A nanobody against the E3 ubiquitin-protein ligase BRE1A

A phenylalanine stands out at this site on the E3 ubiquitin-protein ligase BRE1A, with side chains from all three CDRs of the starting nanobody gathered around it. All structures and binding effects described here come from evaluating computer-built models of the interface, and none has been measured.

Target sequence: GPLGSDEILMEEIKDYKARLTCPCCNMRKKDAVLTKCFHVFCFECVKTRYDTRQRKCPKCNAAFGANDFHRIYIG

Starting nanobody: EVQLVESGGGQVETGGSLRLSCQASGSTSSIDNVAWFRQRPGKEREFVATIRMSDNFKTYGSSVKGRFTISRDNAKSTVYLQMNSLKPEDTAVYYCYASLEDSESWGQGTQVTVSS

Co-folded model of the target and the binder:
Amino acid sequence: GPLGSDEILMEEIKDYKARLTCPCCNMRKKDAVLTKCFHVFCFECVKTRYDTRQRKCPKCNAAFGANDFHRIYIG
Amino acid sequence: EVQLVESGGGQVETGGSLRLSCQASGSTSSIDNVAWFRQRPGKEREFVATIRMSDNFKTYGSSVKGRFTISRDNAKSTVYLQMNSLKPEDTAVYYCYASLEDSESWGQGTQVTVSS
């Protein structure tokens, strides 16, 4: 038949992991927030954009400065 | 326009707990996110916690991981910050903040003092 219960569970796990994964790099977990727009990415992608002076939110292009990104935990 | 009023601040001993409230009024359906920031003496405001109003997605600053919890009561247009296991380093003025599509609003702040 179509997907079994093990295959359905594996697809749900993959969907969950994708929602927690940084949309910029598609590799690292989301662990940073931009506090001007409250969009969430991995810290490395945000820090790299800050350091290379590409200091705009990857999703909405809102500008951010040194005090506008922070490490977070998702609750 | 949105107005924010914080309450629940005060003095507490190390290891104690406090619950801050942020009551919103005005065009509250326009709020996208509610957040708590704090300003320690001589320091810039820092991020503490946020909740996205559309789906209750919650994030926390690393310094408060596992100790603080943000929550909301839609019927009262109120957002709470439950602060447990308080430390002297948590002493600060705590500000409620709301983001809207094209604007932002800040509360007046409430003082939290954690004594040794």

Residues are numbered sequentially along each chain, without an antibody numbering scheme. The phenylalanine is target F38, and the binder meets it with N33 and A35 of CDR1, T50 of CDR2, Y97 and S99 of CDR3, and framework residues F37 and F47. Binder F37 also touches target T35, while F47 spreads across target V33, T35, H70 and I72.

The rest of the site follows the target's C-terminal strand. Binder K58, Y60 and S62 form backbone hydrogen bonds with target G75, Y73 and R71, respectively. Alongside them, binder F57 rests on target I74, T59 on I72, and K65 on Y73. Each round edits the running best, initially the starting nanobody, and is compared with it.

Round 1 makes S99L in CDR3, and predicted binding is improved. The serine touches only target F38, whereas the leucine keeps that contact and also reaches target C37. A larger, nonpolar side chain probably covers this patch better than a short one ending in a hydroxyl. S99L is carried forward in the running best.

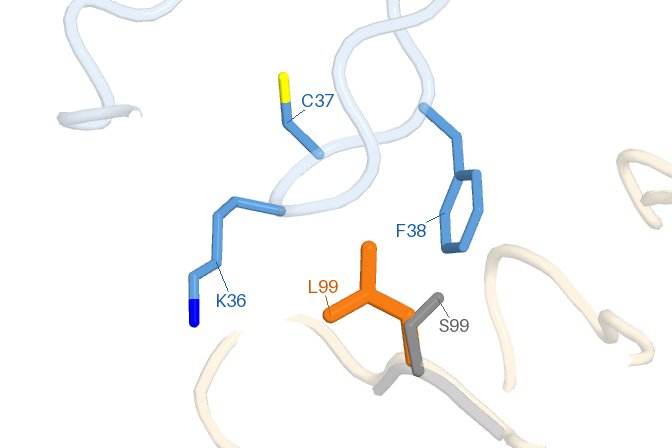
S99L beside target K36, C37 and F38, with the old side chain gray, the new one orange and target residues blue, as in all the close-ups. In every panel, a dashed line is a polar contact in that particular model; the text goes by what most predictions agree on, which may be fewer bonds.

Round 2 tries L99I, which is predicted to bind more weakly. Leucine lies against target C37 and F38, but the isoleucine variant cannot be placed reliably, so its contacts are unknown. The two residues are isomers, which points to shape as the cause: isoleucine branches right beside the backbone, and leucine one carbon further out. L99 stays.

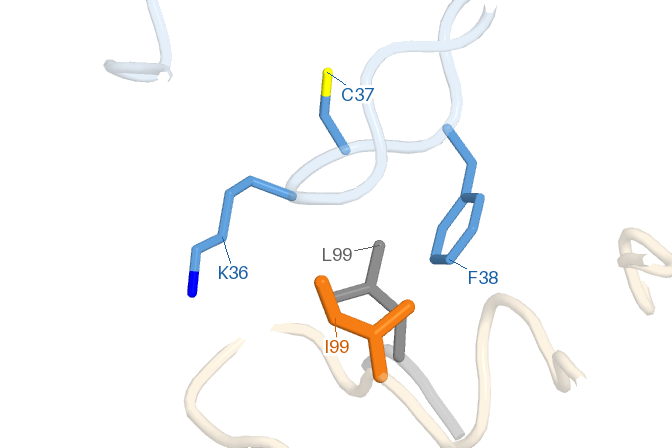
L99I with target K36, C37 and F38.

In round 3, the edit is T50K in CDR2, and the modelled interface deteriorates sharply. The threonine sits against target F38, and with lysine there is no dependable model of the complex. A long, charged side chain may be hard to fit among the residues surrounding the ring, and burying its charge would be costly. T50 is retained.

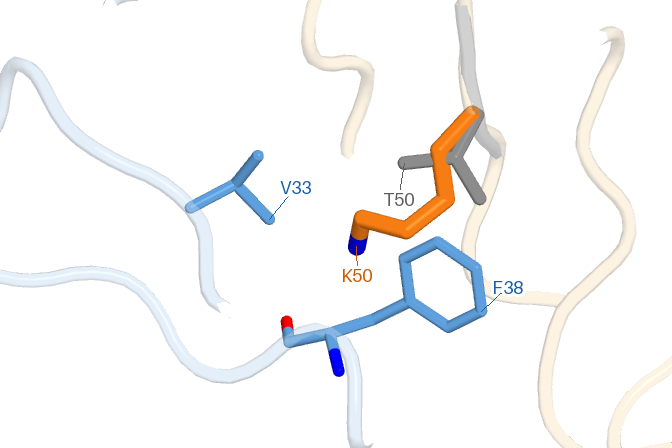
T50K, laid onto the earlier design's pose, with target V33 and F38.

Round 4 tests K58Y, also in CDR2, and predicted binding is essentially unchanged. Lysine and tyrosine both make the backbone hydrogen bond to target G75. That bond uses main-chain atoms, and the aromatic ring finds no contact of its own, which may be why so different a side chain has so little effect. The running best keeps K58.

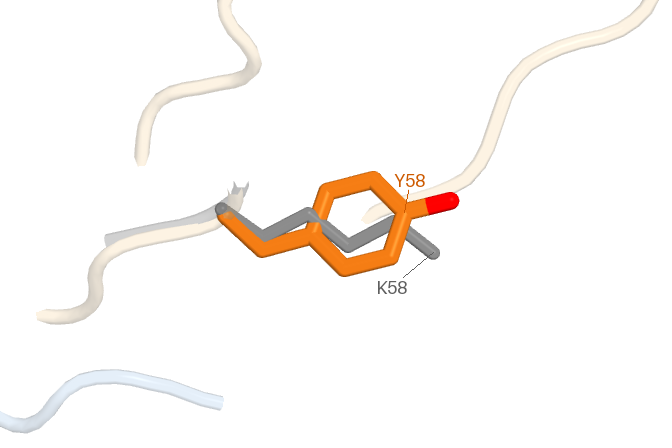
K58Y, with no target residue near enough to be drawn.

With L99V in round 5, predicted binding is reduced. No trustworthy arrangement of the complex emerges to compare with leucine's contacts on target C37 and F38. Valine is shorter than leucine and shares isoleucine's early branch, so it plausibly lacks both the reach and the shape for this patch. The edit is dropped.

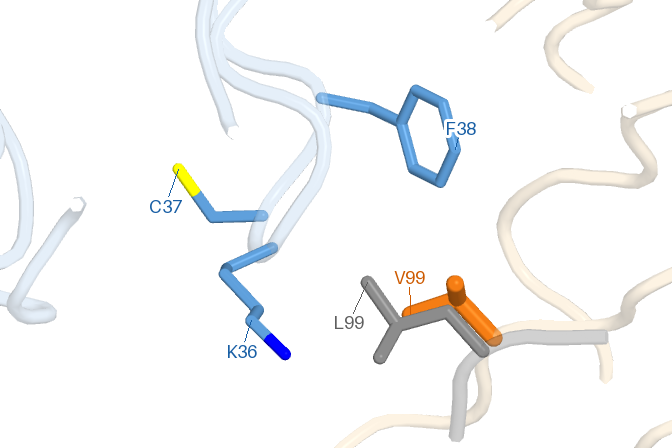
L99V next to target K36, C37 and F38.

Round 6 brings D32N in CDR1, which is predicted to be neutral. Neither the aspartate nor the asparagine holds a lasting contact with the target. Removing a negative charge while keeping the shape appears to matter little at a position without a partner. D32 remains.

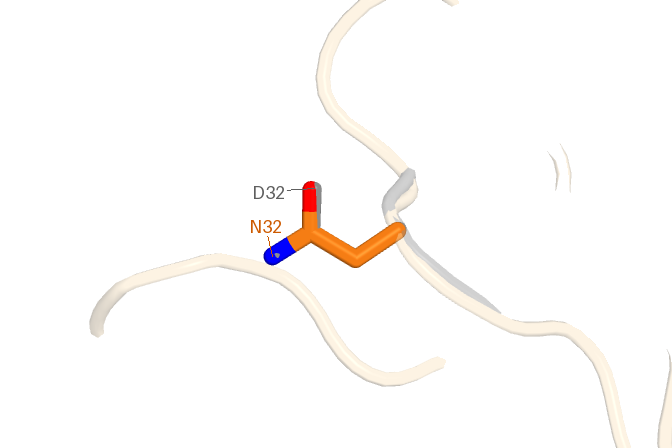
D32N, with no target residue within drawing range.

Round 7 makes F57L in CDR2, and the variant is predicted to bind more weakly. The phenylalanine lies against target I74, which the leucine only grazes. Both are hydrophobic, so the likely difference is the reach and broad face of the ring, which can cover more of the isoleucine. F57 is kept.

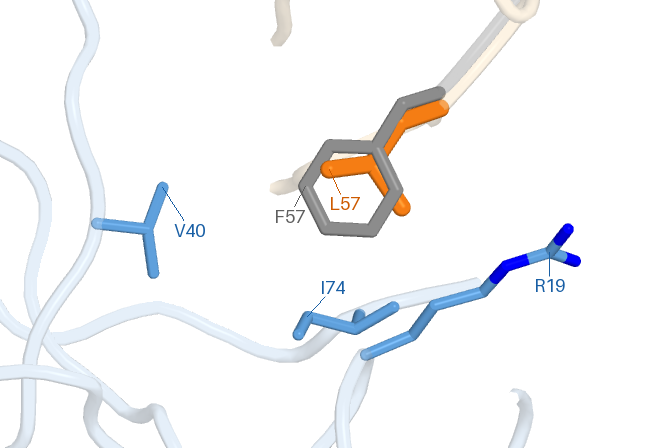
F57L with target R19, V40 and I74.

In round 8, L99Y is predicted to be deleterious. Tyrosine touches target C37 and F38 just as leucine does, so the contacts alone do not explain the loss. A rigid, flat ring may fit this surface less closely than a compact aliphatic group, even with the same neighbours. The running best still carries L99.

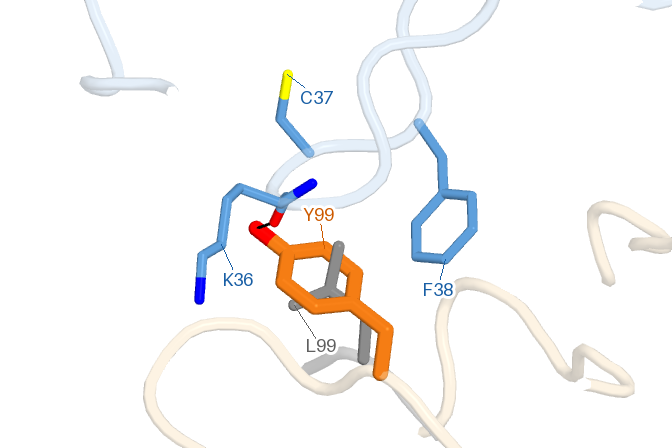
L99Y beside target K36, C37 and F38.

Round 9 tries Y97W in CDR3, and predicted binding is greatly reduced. The tyrosine leans on target F38, while the tryptophan variant has no reliably modelled position on the target. Although the edit keeps an aromatic side chain, the larger double ring may need more room than the surroundings of F38 allow. It is not adopted.

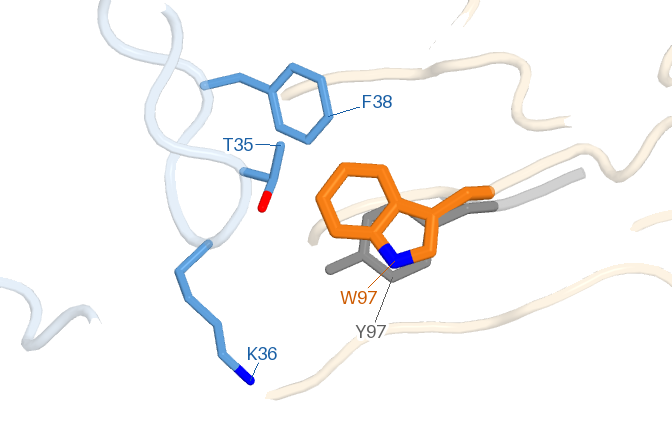
Y97W with target T35, K36 and F38.

Round 10 tests Y97D, which leaves predicted binding about the same. The aspartate hardly reaches target F38, so most of the tyrosine's contact is given up without an evident penalty. Taken with the tryptophan result, this suggests that position 97 is more sensitive to extra bulk than to losing its ring. A contact seen in a model need not contribute much. Y97 stays in the running best.

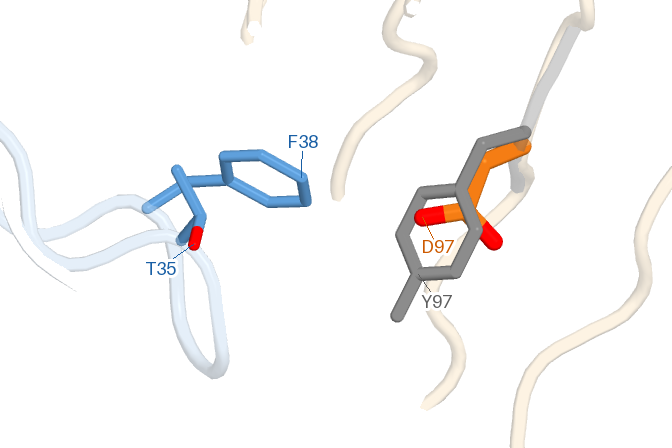
Y97D with target T35 and F38.

For round 11, the edit is T59S in CDR2, and it is predicted to be neutral. Serine maintains the threonine's contact with target I72. The methyl group that distinguishes the two therefore seems to add little here, and T59 is retained.

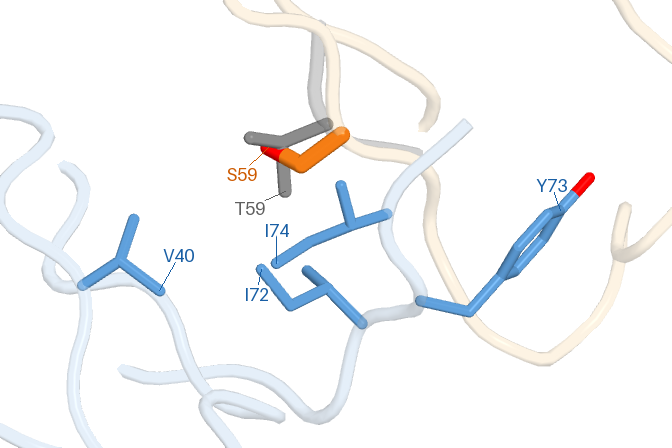
T59S alongside target V40, I72, Y73 and I74.

Round 12 makes L99F, and the modelled interface deteriorates markedly. Leucine's fit against target C37 and F38 gives way to a complex too uncertain to read contacts from. The result agrees with the idea that a ring suits this position poorly, although nothing in the contacts shows why phenylalanine fares worse than tyrosine. L99 is kept.

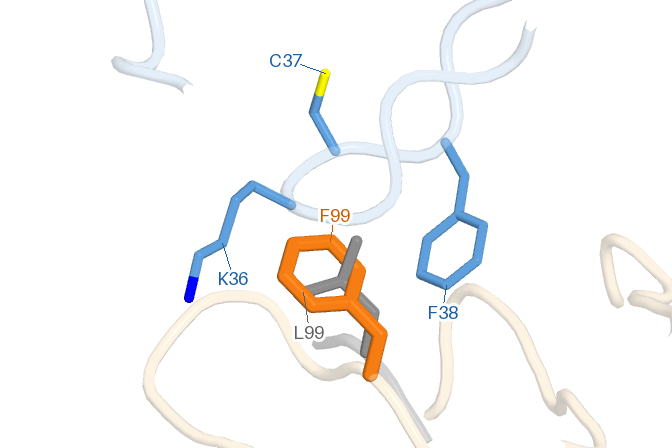
L99F near target K36, C37 and F38.

In round 13, L99M is predicted to bind more weakly. Methionine reaches both target C37 and F38, so again a change of partners is not the explanation. Its flexible, unbranched chain may fill the space less snugly or lose more freedom on binding. Across the variants at 99, the preference seems to be for leucine's particular shape, with hydrophobicity alone being insufficient. The running best is unaltered.

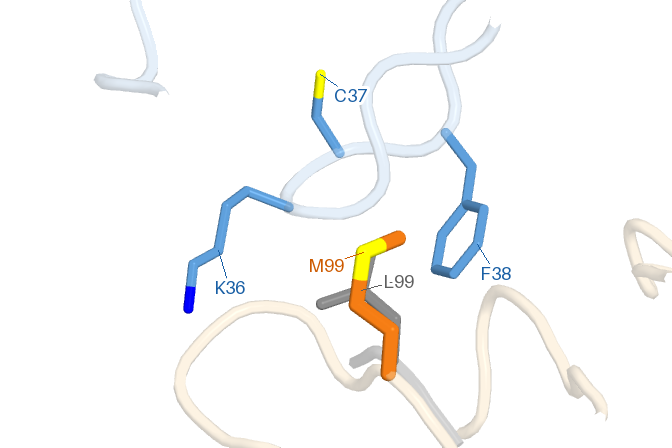
L99M with target K36, C37 and F38.

Round 14 tries T59M, and the modelled interface improves. Where threonine touches only target I72, methionine also reaches target V33, F38 and V40. Elsewhere, binder F37 loses its contact with target F38, but the net effect is favorable. A long, pliable, nonpolar side chain can apparently extend into a hydrophobic patch that both threonine and serine are too short to reach. T59M joins S99L in the running best.

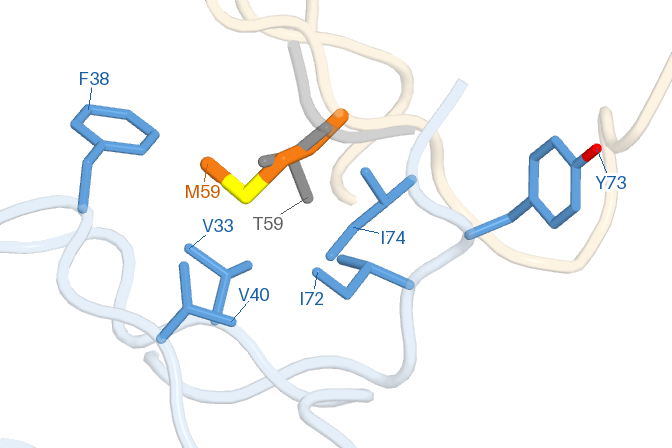
T59M among target V33, F38, V40, I72, Y73 and I74.

Round 15 tests A35Y in CDR1, which is predicted to be strongly deleterious. The alanine's methyl group sits directly against target F38, and the tyrosine variant yields no credible placement. If there is room for little more than a methyl, a ring would compete for the space that F38 itself occupies. A35 stays.

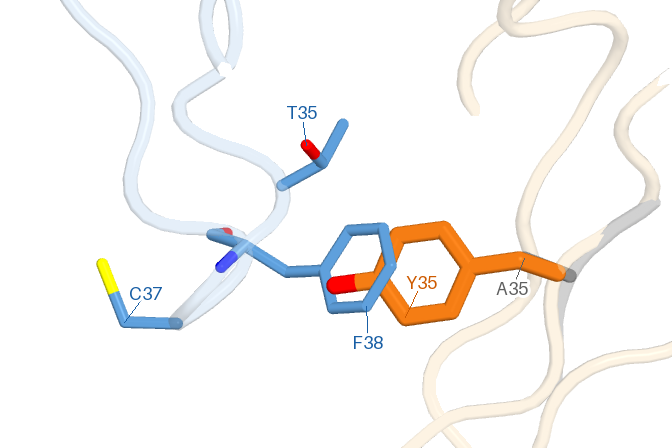
A35Y, laid onto the earlier design's pose, with target T35, C37 and F38.

Round 16 makes K58N, and the variant is predicted to bind more tightly. In the running best, which now carries M59, K58 only brushes target I74 and G75. With asparagine, the backbone hydrogen bond to G75 is back, while the one between binder S62 and target R71 is lost. Since the regained bond belongs to the main chain, asparagine probably acts indirectly, perhaps by favoring a suitable local conformation. The neutral tyrosine edit was made while that bond was still in place, so the benefit may depend on the neighbouring methionine. K58N is carried forward.

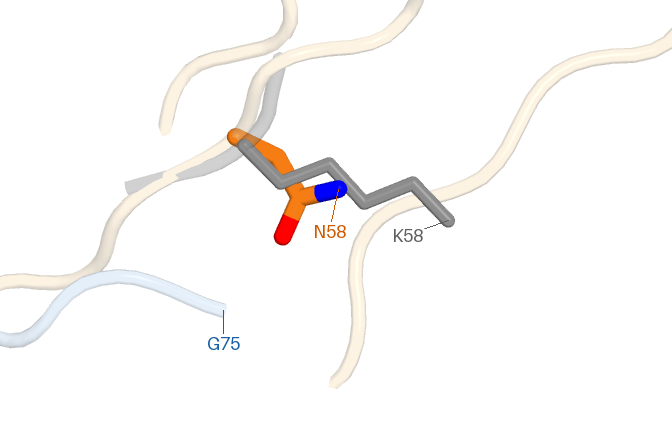
K58N with target G75.

The best design overall combines S99L, T59M and K58N, and its predicted binding is greatly improved over the start. Confidence in its modelled interface is moderate.

Final nanobody: EVQLVESGGGQVETGGSLRLSCQASGSTSSIDNVAWFRQRPGKEREFVATIRMSDNFNMYGSSVKGRFTISRDNAKSTVYLQMNSLKPEDTAVYYCYALLEDSESWGQGTQVTVSS

In this model, binder N33, A35, T50, Y97 and L99 surround target F38. M59 lies on target V33, V40 and I72, though neither it nor F47 retains a contact with F38. Binder N58 and Y60 hold the target's C-terminal backbone, S62 now rests against target Y73, and framework E44 forms a hydrogen bond with target N67.

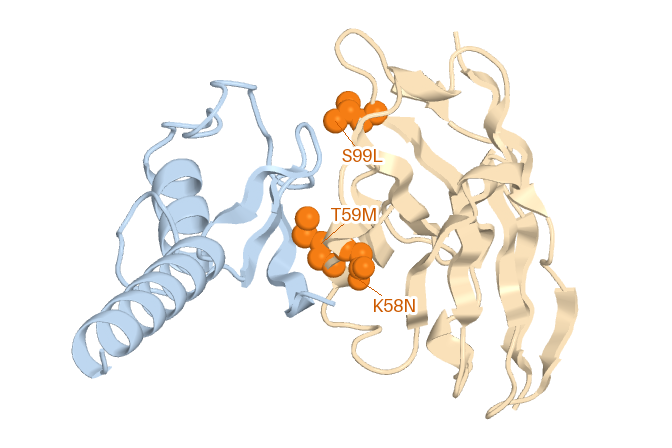
The whole final complex, with the target pale blue, the binder pale orange and the side chains that differ from the start shown as orange spheres.

For this target, the predictions favor close nonpolar packing around F38 and on the nearby patch of V33, V40 and I72. On the binder, that means leucine at 99 against target C37 and F38, methionine at 59 to reach across the patch, and phenylalanine at 57 to cover target I74. They also favor backbone pairing with target Y73 and G75, with asparagine at binder position 58 when 59 is methionine. Framework F37 and F47 take part in the interface, but their preferences are untested. Position 32 tolerates asparagine, and 97 tolerates aspartate, without a predicted gain.

The main thing to avoid is excess bulk beside target F38: the predictions favor keeping binder A35 and T50 small, and go strongly against tyrosine at 35, lysine at 50 and tryptophan at 97. They also disfavor shortening F57 to leucine, or replacing L99 with a β-branched residue, an aromatic ring or methionine.